The target is the Transcriptional coactivator p15 (PC4) C-terminal domain-containing protein from the FCB group.

Target sequence: MGFFHYLNIMRCIMAEDSNLIASFQKNSQEEFRFSVTNFKGHEYADIRIFYEKDGDFFPSKKGITVSLDTWKDFKESFEKLETELQSRDLLPEDQADQDDA

Starting binder sequence: ESAPERLNRYMKMLLNLLEKYLESKEPGTGKVAREIYEMMERELKSIEKSAGPEMASLIVRLRNKLSRLKEPVEKLIEIIEEEARRRNQ

Predicted structure:
């Protein structure tokens, strides 16, 4: 295999973020990131604000980790919160119109 | 500069060095590349020792990247060193 081949593999690895599952912008320099993590042999779901510096993102201390054992309870609680927001008419109108799923 | 920021900078330095080899053909590139990779491993170990929960997702990502970078970096260095040996024939 030639030099370009291995260089391209390296480029691909450097660009990957396979543990990042979803993200969306919070502001011009921050975003929310949803990730799968493993810390000292245990896997977690992580929901965290990341900040941008020099074109890269780094974790802030603002976030939560959810153990996989409690994921079902977290999801159900999050869904109840969304239902309450909808019942109070606090979500943007187009989200309310799109909840027929 | 924090340790995660420094590690990221070292990764970018390593890629840039190896990309520049295509044109420069600098004979010492393999030695420098090896040194940068070793610096990257030391920084990651430091981060792992001192990190709290806020660093967990970053550590997983960085450890995965470093483990997967090892082979292509070694192959790139081997190619560079083989080319240097041929020039001395």
């Amino acid at each position: 295999m030639g030099f370009f081949h291995y260089l391209n593999i390296m480029r691909c690895i450097m660009a990957e973020d396979s543990n990042l599952i979803a993200s969306f912008q919070k502001n011009s320099q921050e975003e929310f990131r949803f990730s799968v993590t493993n810390f000292k042999g245990h896997e977690y779901a992580d929901i965290r604000i990341f900040y941008e510096k020099d074109g890269d993102f780094f974790p802030s201390k603002k976030g939560i980790t959810v153990s996989l054992d409690t994921w079902k309870d977290f999801k159900e609680s999050f869904e109840k919160l969304e239902t309450e927001l909808q019942s109070r008419d606090l979500l943007p109108e187009d989200q309310a119109d799109q909840d027929d799923a | 500069e924090s340790a995660p920021e420094r590690l990221n900078r070292y990764m970018k330095m390593l890629l840039n060095l190896l990309e520049k080899y295509l044109e420069s053909k600098e004979p010492g590139t393999g030695k420098v590349a090896r040194e940068i990779y070793e610096m990257m491993e030391r920084e990651l170990k430091s981060i792992e020792k001192s990190a709290g929960p806020e660093m967990a997702s970053l550590i997983v990502r960085l450890r995965n990247k470093l483990s997967r970078l090892k082979e292509p970096v070694e192959k790139l260095i081997e190619i560079i060193e083989e080319e240097a040996r041929r020039r001395n024939q």

All structures and binding outcomes here are computer predictions, not measurements.

## Variant 1: positions 5 and 22

The binder swaps p.Glu5Leu + p.Leu22Phe are predicted to be neutral, so the starting sequence remains the working design. In helix 1, Leu5 cannot keep glutamate's hydrogen bond to target Tyr51 or its salt bridge to target Lys53. Phe22 touches only target Phe4, where leucine also reached Phe3. The binder shifts and brings its Arg61 against target Leu20, which may offset some of the loss.

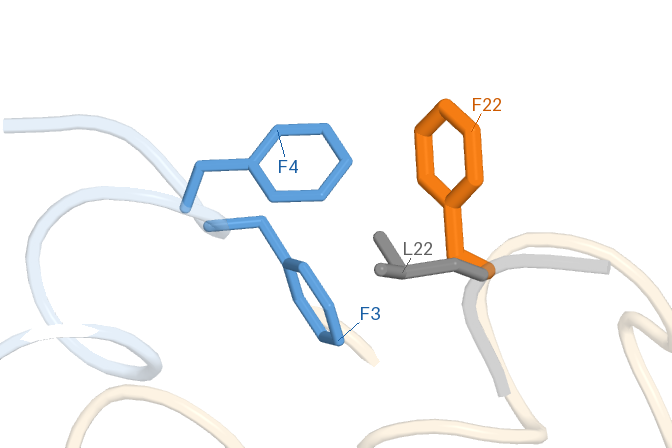
The p.Leu22Phe swap near target Phe3 and Phe4, with the old binder overlaid on the new pose, the old side chain gray, the new one orange and target residues blue. In every panel, a dashed line is a polar contact in that particular model; a bond that most other predictions lack is treated as absent in the text.

## Variant 2: positions 18, 54, 65 and 75

Together, p.Leu18Ile + p.Glu54Ala + p.Lys65Tyr + p.Lys75Met are predicted to be deleterious. The original residues all touch the target, notably Lys65 in helix 3, which lies across target Ile13 and Met14 and hydrogen-bonds to the latter's backbone. Tyrosine may fit poorly there, but the new complex is too uncertain to assign blame.

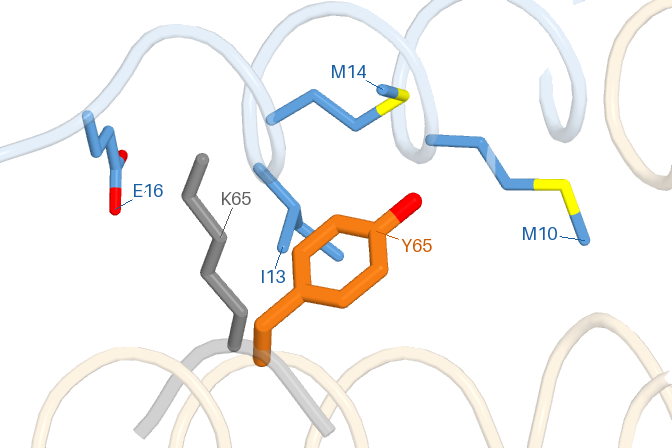
The p.Lys65Tyr swap with target Met10, Ile13, Met14 and Glu16.

## Variant 3: positions 4, 54, 72 and 80

The set p.Pro4Ala + p.Glu54Asp + p.Pro72Lys + p.Ile80Val is predicted to be strongly deleterious. In the working design, Pro72 rests on target Tyr6 and Ile9, and Ile80 on target Phe3. Adding a charge and shortening a side chain could both disturb this hydrophobic patch, though no reliable pose is available to check.

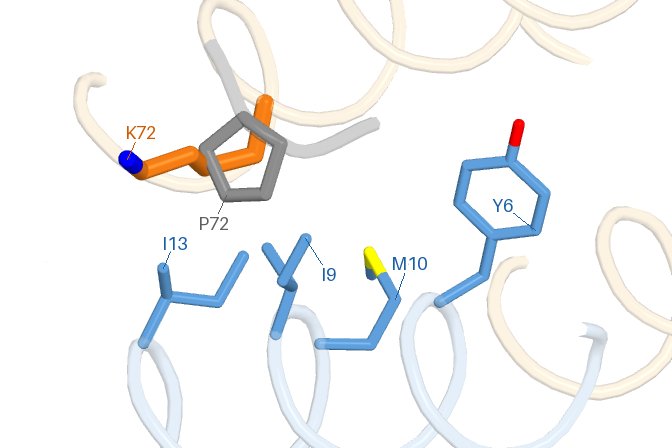
The p.Pro72Lys swap with target Tyr6, Ile9, Met10 and Ile13.

## Variant 4: position 23

The charge reversal p.Glu23Lys is predicted to be neutral. Neither side chain makes a lasting target contact from this spot in helix 1, which probably explains the indifference.

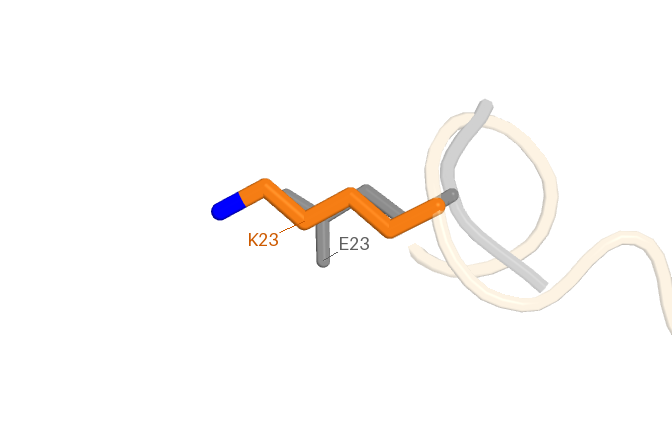
The p.Glu23Lys swap, with no target residue near enough to draw.

## Variant 5: position 22

On its own, p.Leu22Gly is predicted to be neutral and is not kept. Leucine sits against target Phe3 and Phe4, whereas glycine hardly reaches them. That packing therefore seems dispensable.

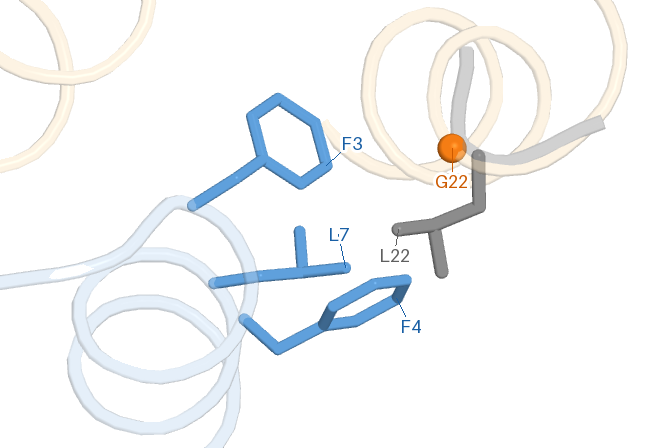
The p.Leu22Gly swap beside target Phe3, Phe4 and Leu7.

## Variant 6: positions 22, 57, 68 and 69

The combination p.Leu22Gly + p.Ser57Pro + p.Arg68Gln + p.Leu69Trp is predicted to be beneficial and becomes the working design. In helix 3, Trp69 keeps leucine's contacts with Met10, Ile13 and Met14 on the target helix and adds a hydrogen bond to the Met10 backbone. Gln68 stays against target Ile13 but gives up arginine's salt bridge to target Glu16.

On the target's strands, binder Pro57 reaches Asp46 and Phe50 as well as Thr37, serine's only partner. Nearby, binder Ala56 gains a backbone hydrogen bond to target Thr37, and binder Pro53 meets target Phe39. Since Gly22 alone changes little, the gain probably comes from helix 3, though this variant cannot separate those swaps.

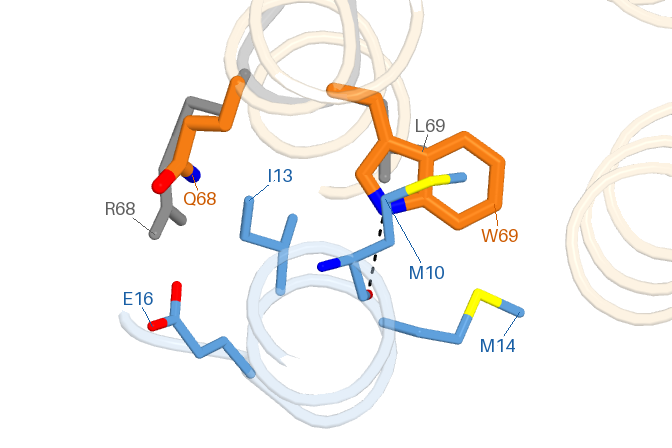
The p.Arg68Gln + p.Leu69Trp swaps with target Met10, Ile13, Met14 and Glu16.

## Variant 7: positions 14 and 68

On this new background, p.Leu14Met + p.Gln68Glu is predicted to be deleterious. The binder's new methionine only grazes target Met10, against which leucine was seated. Glu68 still touches target Ile13 but puts a negative charge near target Glu16. Looser packing, repulsion or both could be responsible.

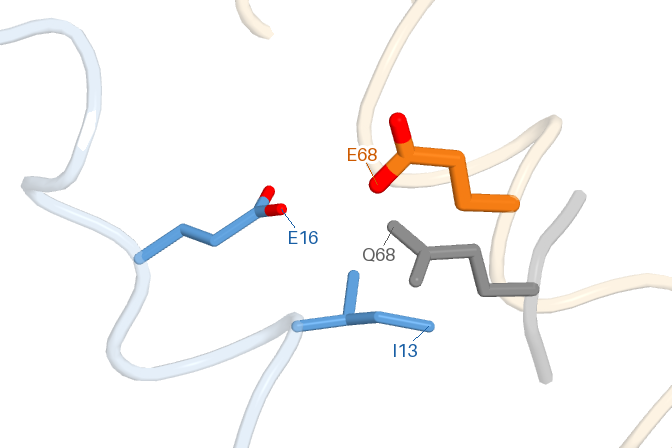
The p.Gln68Glu swap beside target Ile13 and Glu16.

## Variant 8: valine at 69

The single swap p.Trp69Val is predicted to be deleterious. Valine reaches only target Ile13, losing Met10, Met14 and the backbone hydrogen bond. Binder Pro72 also comes away from target Tyr6 and Met10. A short, branched side chain appears unable to span this face of the target helix.

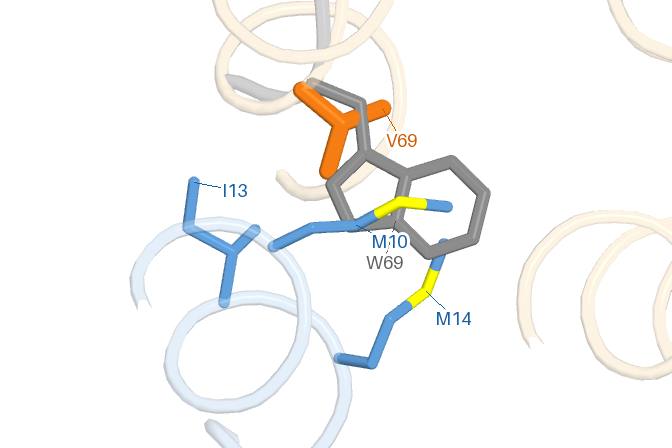
The p.Trp69Val swap with target Met10, Ile13 and Met14.

## Variant 9: phenylalanine at 69

An aromatic exchange, p.Trp69Phe, is predicted to be deleterious. Phenylalanine still covers target Met10, Ile13 and Met14, but it has no indole NH to donate to the Met10 backbone. Farther off, binder Ala56 loses its hydrogen bond to target Thr37. The comparison suggests that tryptophan's donor, its larger ring or both matter.

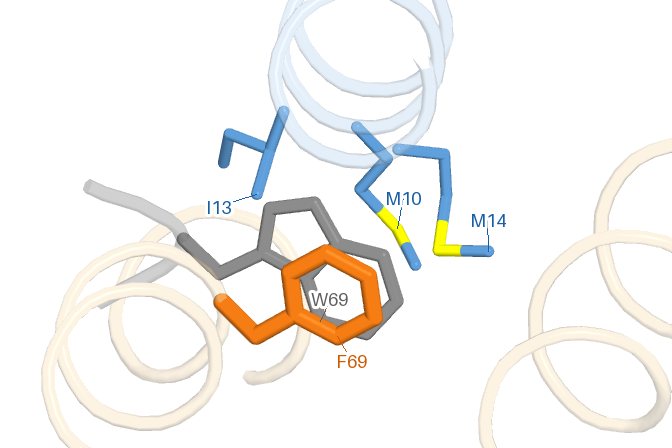
The p.Trp69Phe swap with target Met10, Ile13 and Met14.

## Variant 10: arginine at 69

With p.Trp69Arg, the predicted effect is deleterious. Arginine touches target Met10 and Ile13 and forms a salt bridge to target Asp17, but abandons Met14 and the backbone hydrogen bond. The binder moves, and its Glu5 parts from target Lys53 and Phe58. The new ion pair apparently cannot replace the fit of the indole.

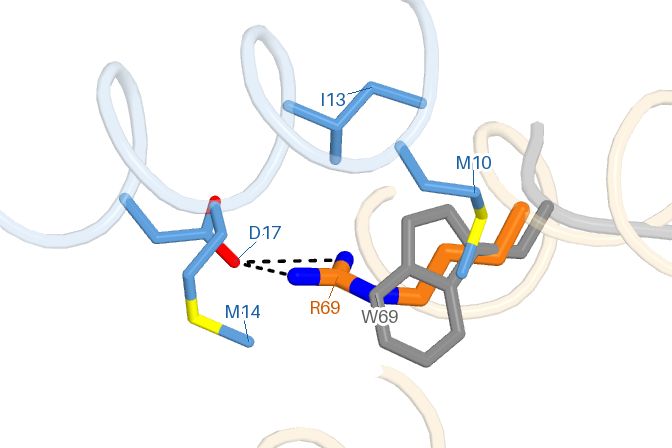
The p.Trp69Arg swap with target Met10, Ile13, Met14 and Asp17, the old binder overlaid on the new pose.

## Variant 11: positions 21 and 76

The pair p.Tyr21Ala + p.Leu76His is predicted to be deleterious. Ala21 loses tyrosine's contact with target Phe3. His76 hydrogen-bonds to the Phe3 backbone and touches target Phe3, Leu7 and Met10, but drops leucine's contact with target Tyr6. The cost could lie in removing an aromatic ring or in placing a polar one among hydrophobic residues.

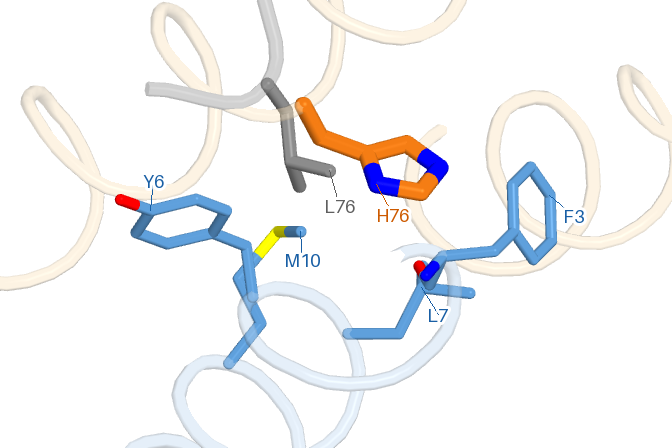
The p.Leu76His swap among target Phe3, Tyr6, Leu7 and Met10.

## Variant 12: position 4

Early in helix 1, p.Pro4Ile is predicted to be deleterious. Both residues merely brush target Phe58, so local contacts do not explain the result. In helix 3, binder Pro53 leaves target Phe39, while target Thr37 loses its hydrogen bond with binder Ala56 and its contact with binder Pro57. The effect may be indirect.

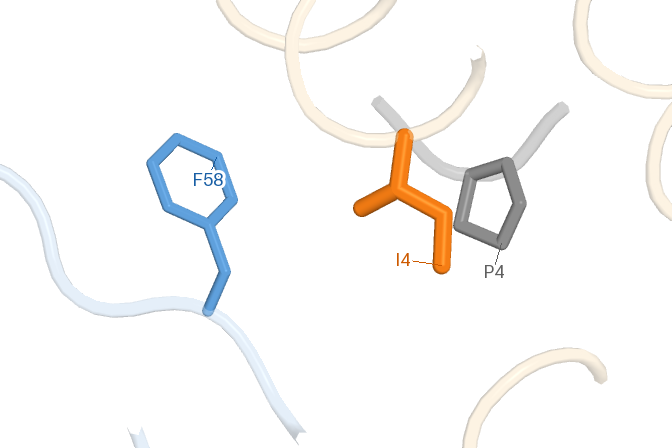
The p.Pro4Ile swap near target Phe58.

## Variant 13: position 14

The swap p.Leu14Phe is predicted to be beneficial and joins the working design. Like leucine, Phe14 leans from helix 1 onto target Met10, and elsewhere binder Leu58 picks up target Phe58. Aromatic rings often pair well with methionine sulfur, so the broader, stiffer side chain may enclose Met10 better. That would also fit the faint contact made by flexible methionine in variant 7.

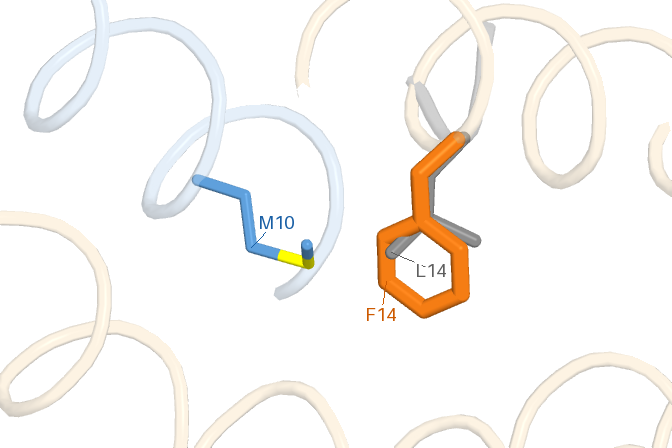
The p.Leu14Phe swap beside target Met10.

## Variant 14: positions 72 and 76

In helix 3, p.Pro72Val + p.Leu76Ile is predicted to be deleterious. Val72 keeps proline's target partners Tyr6, Ile9 and Met10, while Ile76 adds target Leu7 and Met10 to Phe3 and Tyr6. The contacts offer no explanation, although both new residues are beta-branched and may sit less comfortably in this helix.

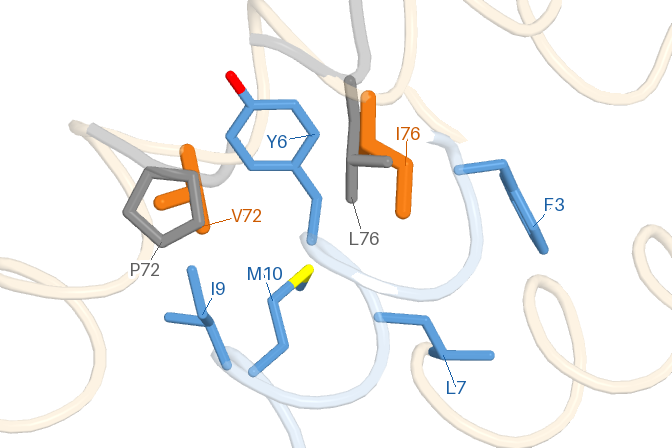
The p.Pro72Val + p.Leu76Ile swaps with target Phe3, Tyr6, Leu7, Ile9 and Met10.

## Variant 15: positions 5, 18, 68 and 73

Combined, p.Glu5Asn + p.Leu18Phe + p.Gln68Met + p.Val73Lys are predicted to be deleterious. Asn5 loses glutamate's contacts with target Tyr51 and Phe58. The pose changes, and binder Asn8 and Lys12 lose their polar links to target Asp56. Met68 still meets target Ile13, and Phe18 and Lys73 still meet target Met10. Crowding or charge beside that methionine might contribute, but no swap is isolated.

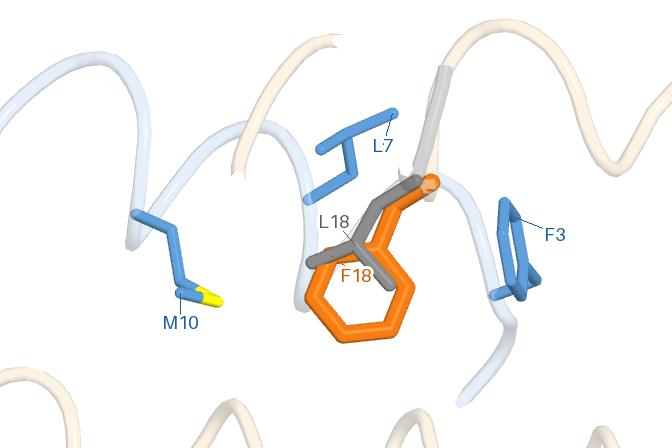
The p.Leu18Phe swap with target Phe3, Leu7 and Met10, the old binder overlaid on the new pose.

## Variant 16: position 79

Late in helix 3, p.Ile79Met is predicted to be neutral, leaving the working design unchanged. Methionine preserves isoleucine's contacts with target Phe3 and Tyr6 and extends to Gly2. Either hydrophobic side chain seems adequate here.

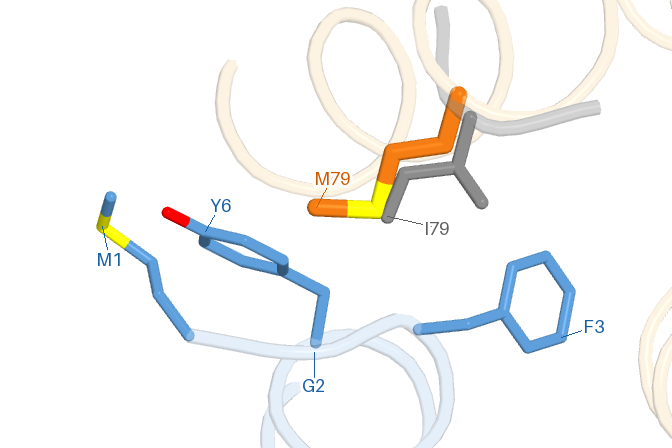
The p.Ile79Met swap with target Met1, Gly2, Phe3 and Tyr6.

## Variant 17: positions 8 and 11

In helix 1, p.Asn8Val + p.Met11Leu is predicted to be strongly beneficial, and both swaps enter the working design. Val8 trades asparagine's hydrogen bond to target Asp56 for packing against that residue, while staying on target Phe58. Leu11 takes over methionine's contact with target Met14. Elsewhere, binder Glu5 settles against target Lys53, and binder Lys65 gains a hydrogen bond to the backbone of target Ile13.

Valine may suit the neighboring aromatic ring better than an amide does, and leucine has less flexibility to lose on binding than methionine. Because the swaps arrive together, neither can claim the credit alone.

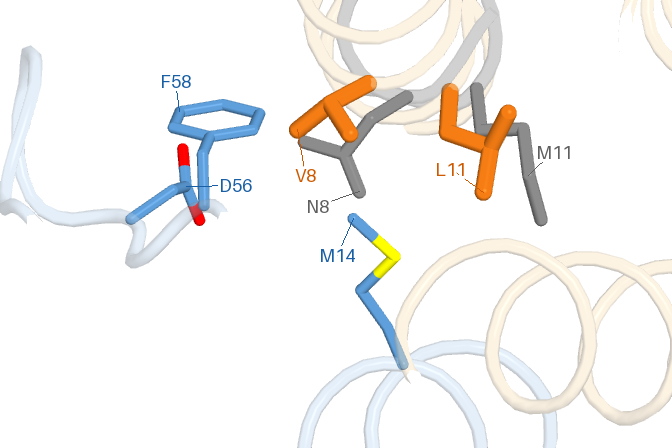
The p.Asn8Val + p.Met11Leu swaps with target Met14, Asp56 and Phe58.

## Variant 18: positions 53 and 55

The swaps p.Pro53Trp + p.Met55Val are predicted to be deleterious. Early in helix 3, Trp53 keeps proline's contact with target Phe39 and spreads onto target Tyr44 and Thr65. However, Val55 scarcely reaches target Pro59, where methionine rested, and binder Ala56 loses its packing against target Thr37. These losses may outweigh the extra aromatic surface.

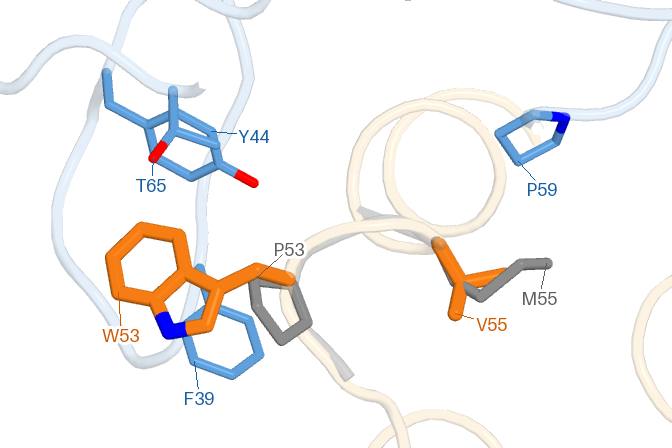
The p.Pro53Trp + p.Met55Val swaps with target Phe39, Tyr44, Pro59 and Thr65.

## Variant 19: positions 57 and 68

For p.Pro57Tyr + p.Gln68Ile, the predicted effect is strongly deleterious. Ile68 touches target Ile13, as glutamine did. Tyr57 keeps target Phe50 but leaves Thr37 and Asp46 for Asp17, Asn19, Leu20 and Ser35, hydrogen-bonding to Asp17. Binder Ala56 also stops packing against target Thr37. Tyrosine may be too large for proline's seat on the strands, although a cost from Ile68 cannot be excluded.

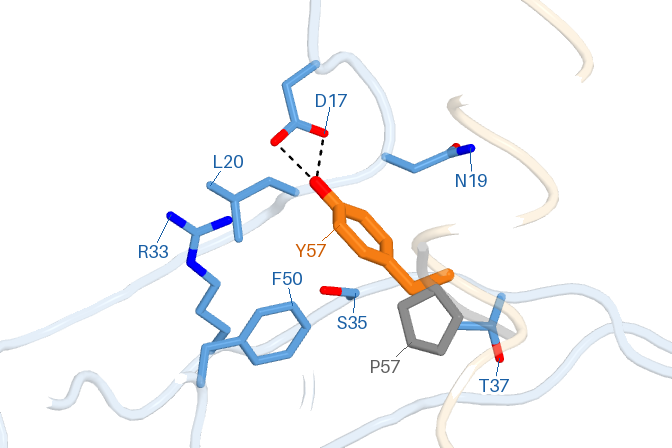
The p.Pro57Tyr swap with target Asp17, Asn19, Leu20, Arg33, Ser35, Thr37 and Phe50.

## The final design and what the target favors

The best design is variant 17, which carries p.Asn8Val + p.Met11Leu + p.Leu14Phe + p.Leu22Gly + p.Ser57Pro + p.Arg68Gln + p.Leu69Trp. It is predicted to bind far better than the start, with a confidently modelled interface.

Final binder sequence: ESAPERLVRYLKMFLNLLEKYGESKEPGTGKVAREIYEMMERELKSIEKSAGPEMAPLIVRLRNKLSQWKEPVEKLIEIIEEEARRRNQ

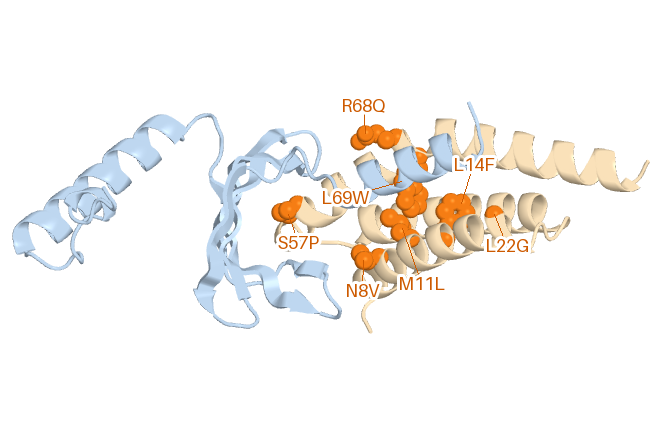
The whole final complex, with the target pale blue, the binder pale orange and side chains that differ from the start as orange spheres.

The predictions favor a largely hydrophobic cradle for the target's N-terminal helix. Binder Phe14, Leu15, Leu18, Trp69, Pro72 and Val73 surround target Met10, while binder Tyr21, Leu76, Ile79 and Ile80 cover target Phe3. The clearest preferences are phenylalanine at 14 and tryptophan at 69, which, like binder Lys65, combines packing with hydrogen bonding to the target backbone.

Against the target's strands, the favored designs use compact residues: binder Pro53, Ala56 and Pro57 around target Thr37 and Phe39, and binder Val8 on target Phe58. Val8 is supported only together with binder Leu11, which sits on target Met14. Binder Glu5, Lys12 and Glu19 supply salt bridges to target Lys53, Asp56 and Arg11, respectively. Binder positions 22, 23 and 79 tolerate the swaps tried.

The predictions argue against replacing binder Trp69 or putting isoleucine in place of Pro4. With less certainty, since the swaps come in groups, they disfavor bulky aromatics at 53 and 57, a negative charge at 68, and polar or charged side chains at 72, 73 and 76. Touching more target residues is not enough: the favored swaps mostly keep their existing partners and appear to fit them better.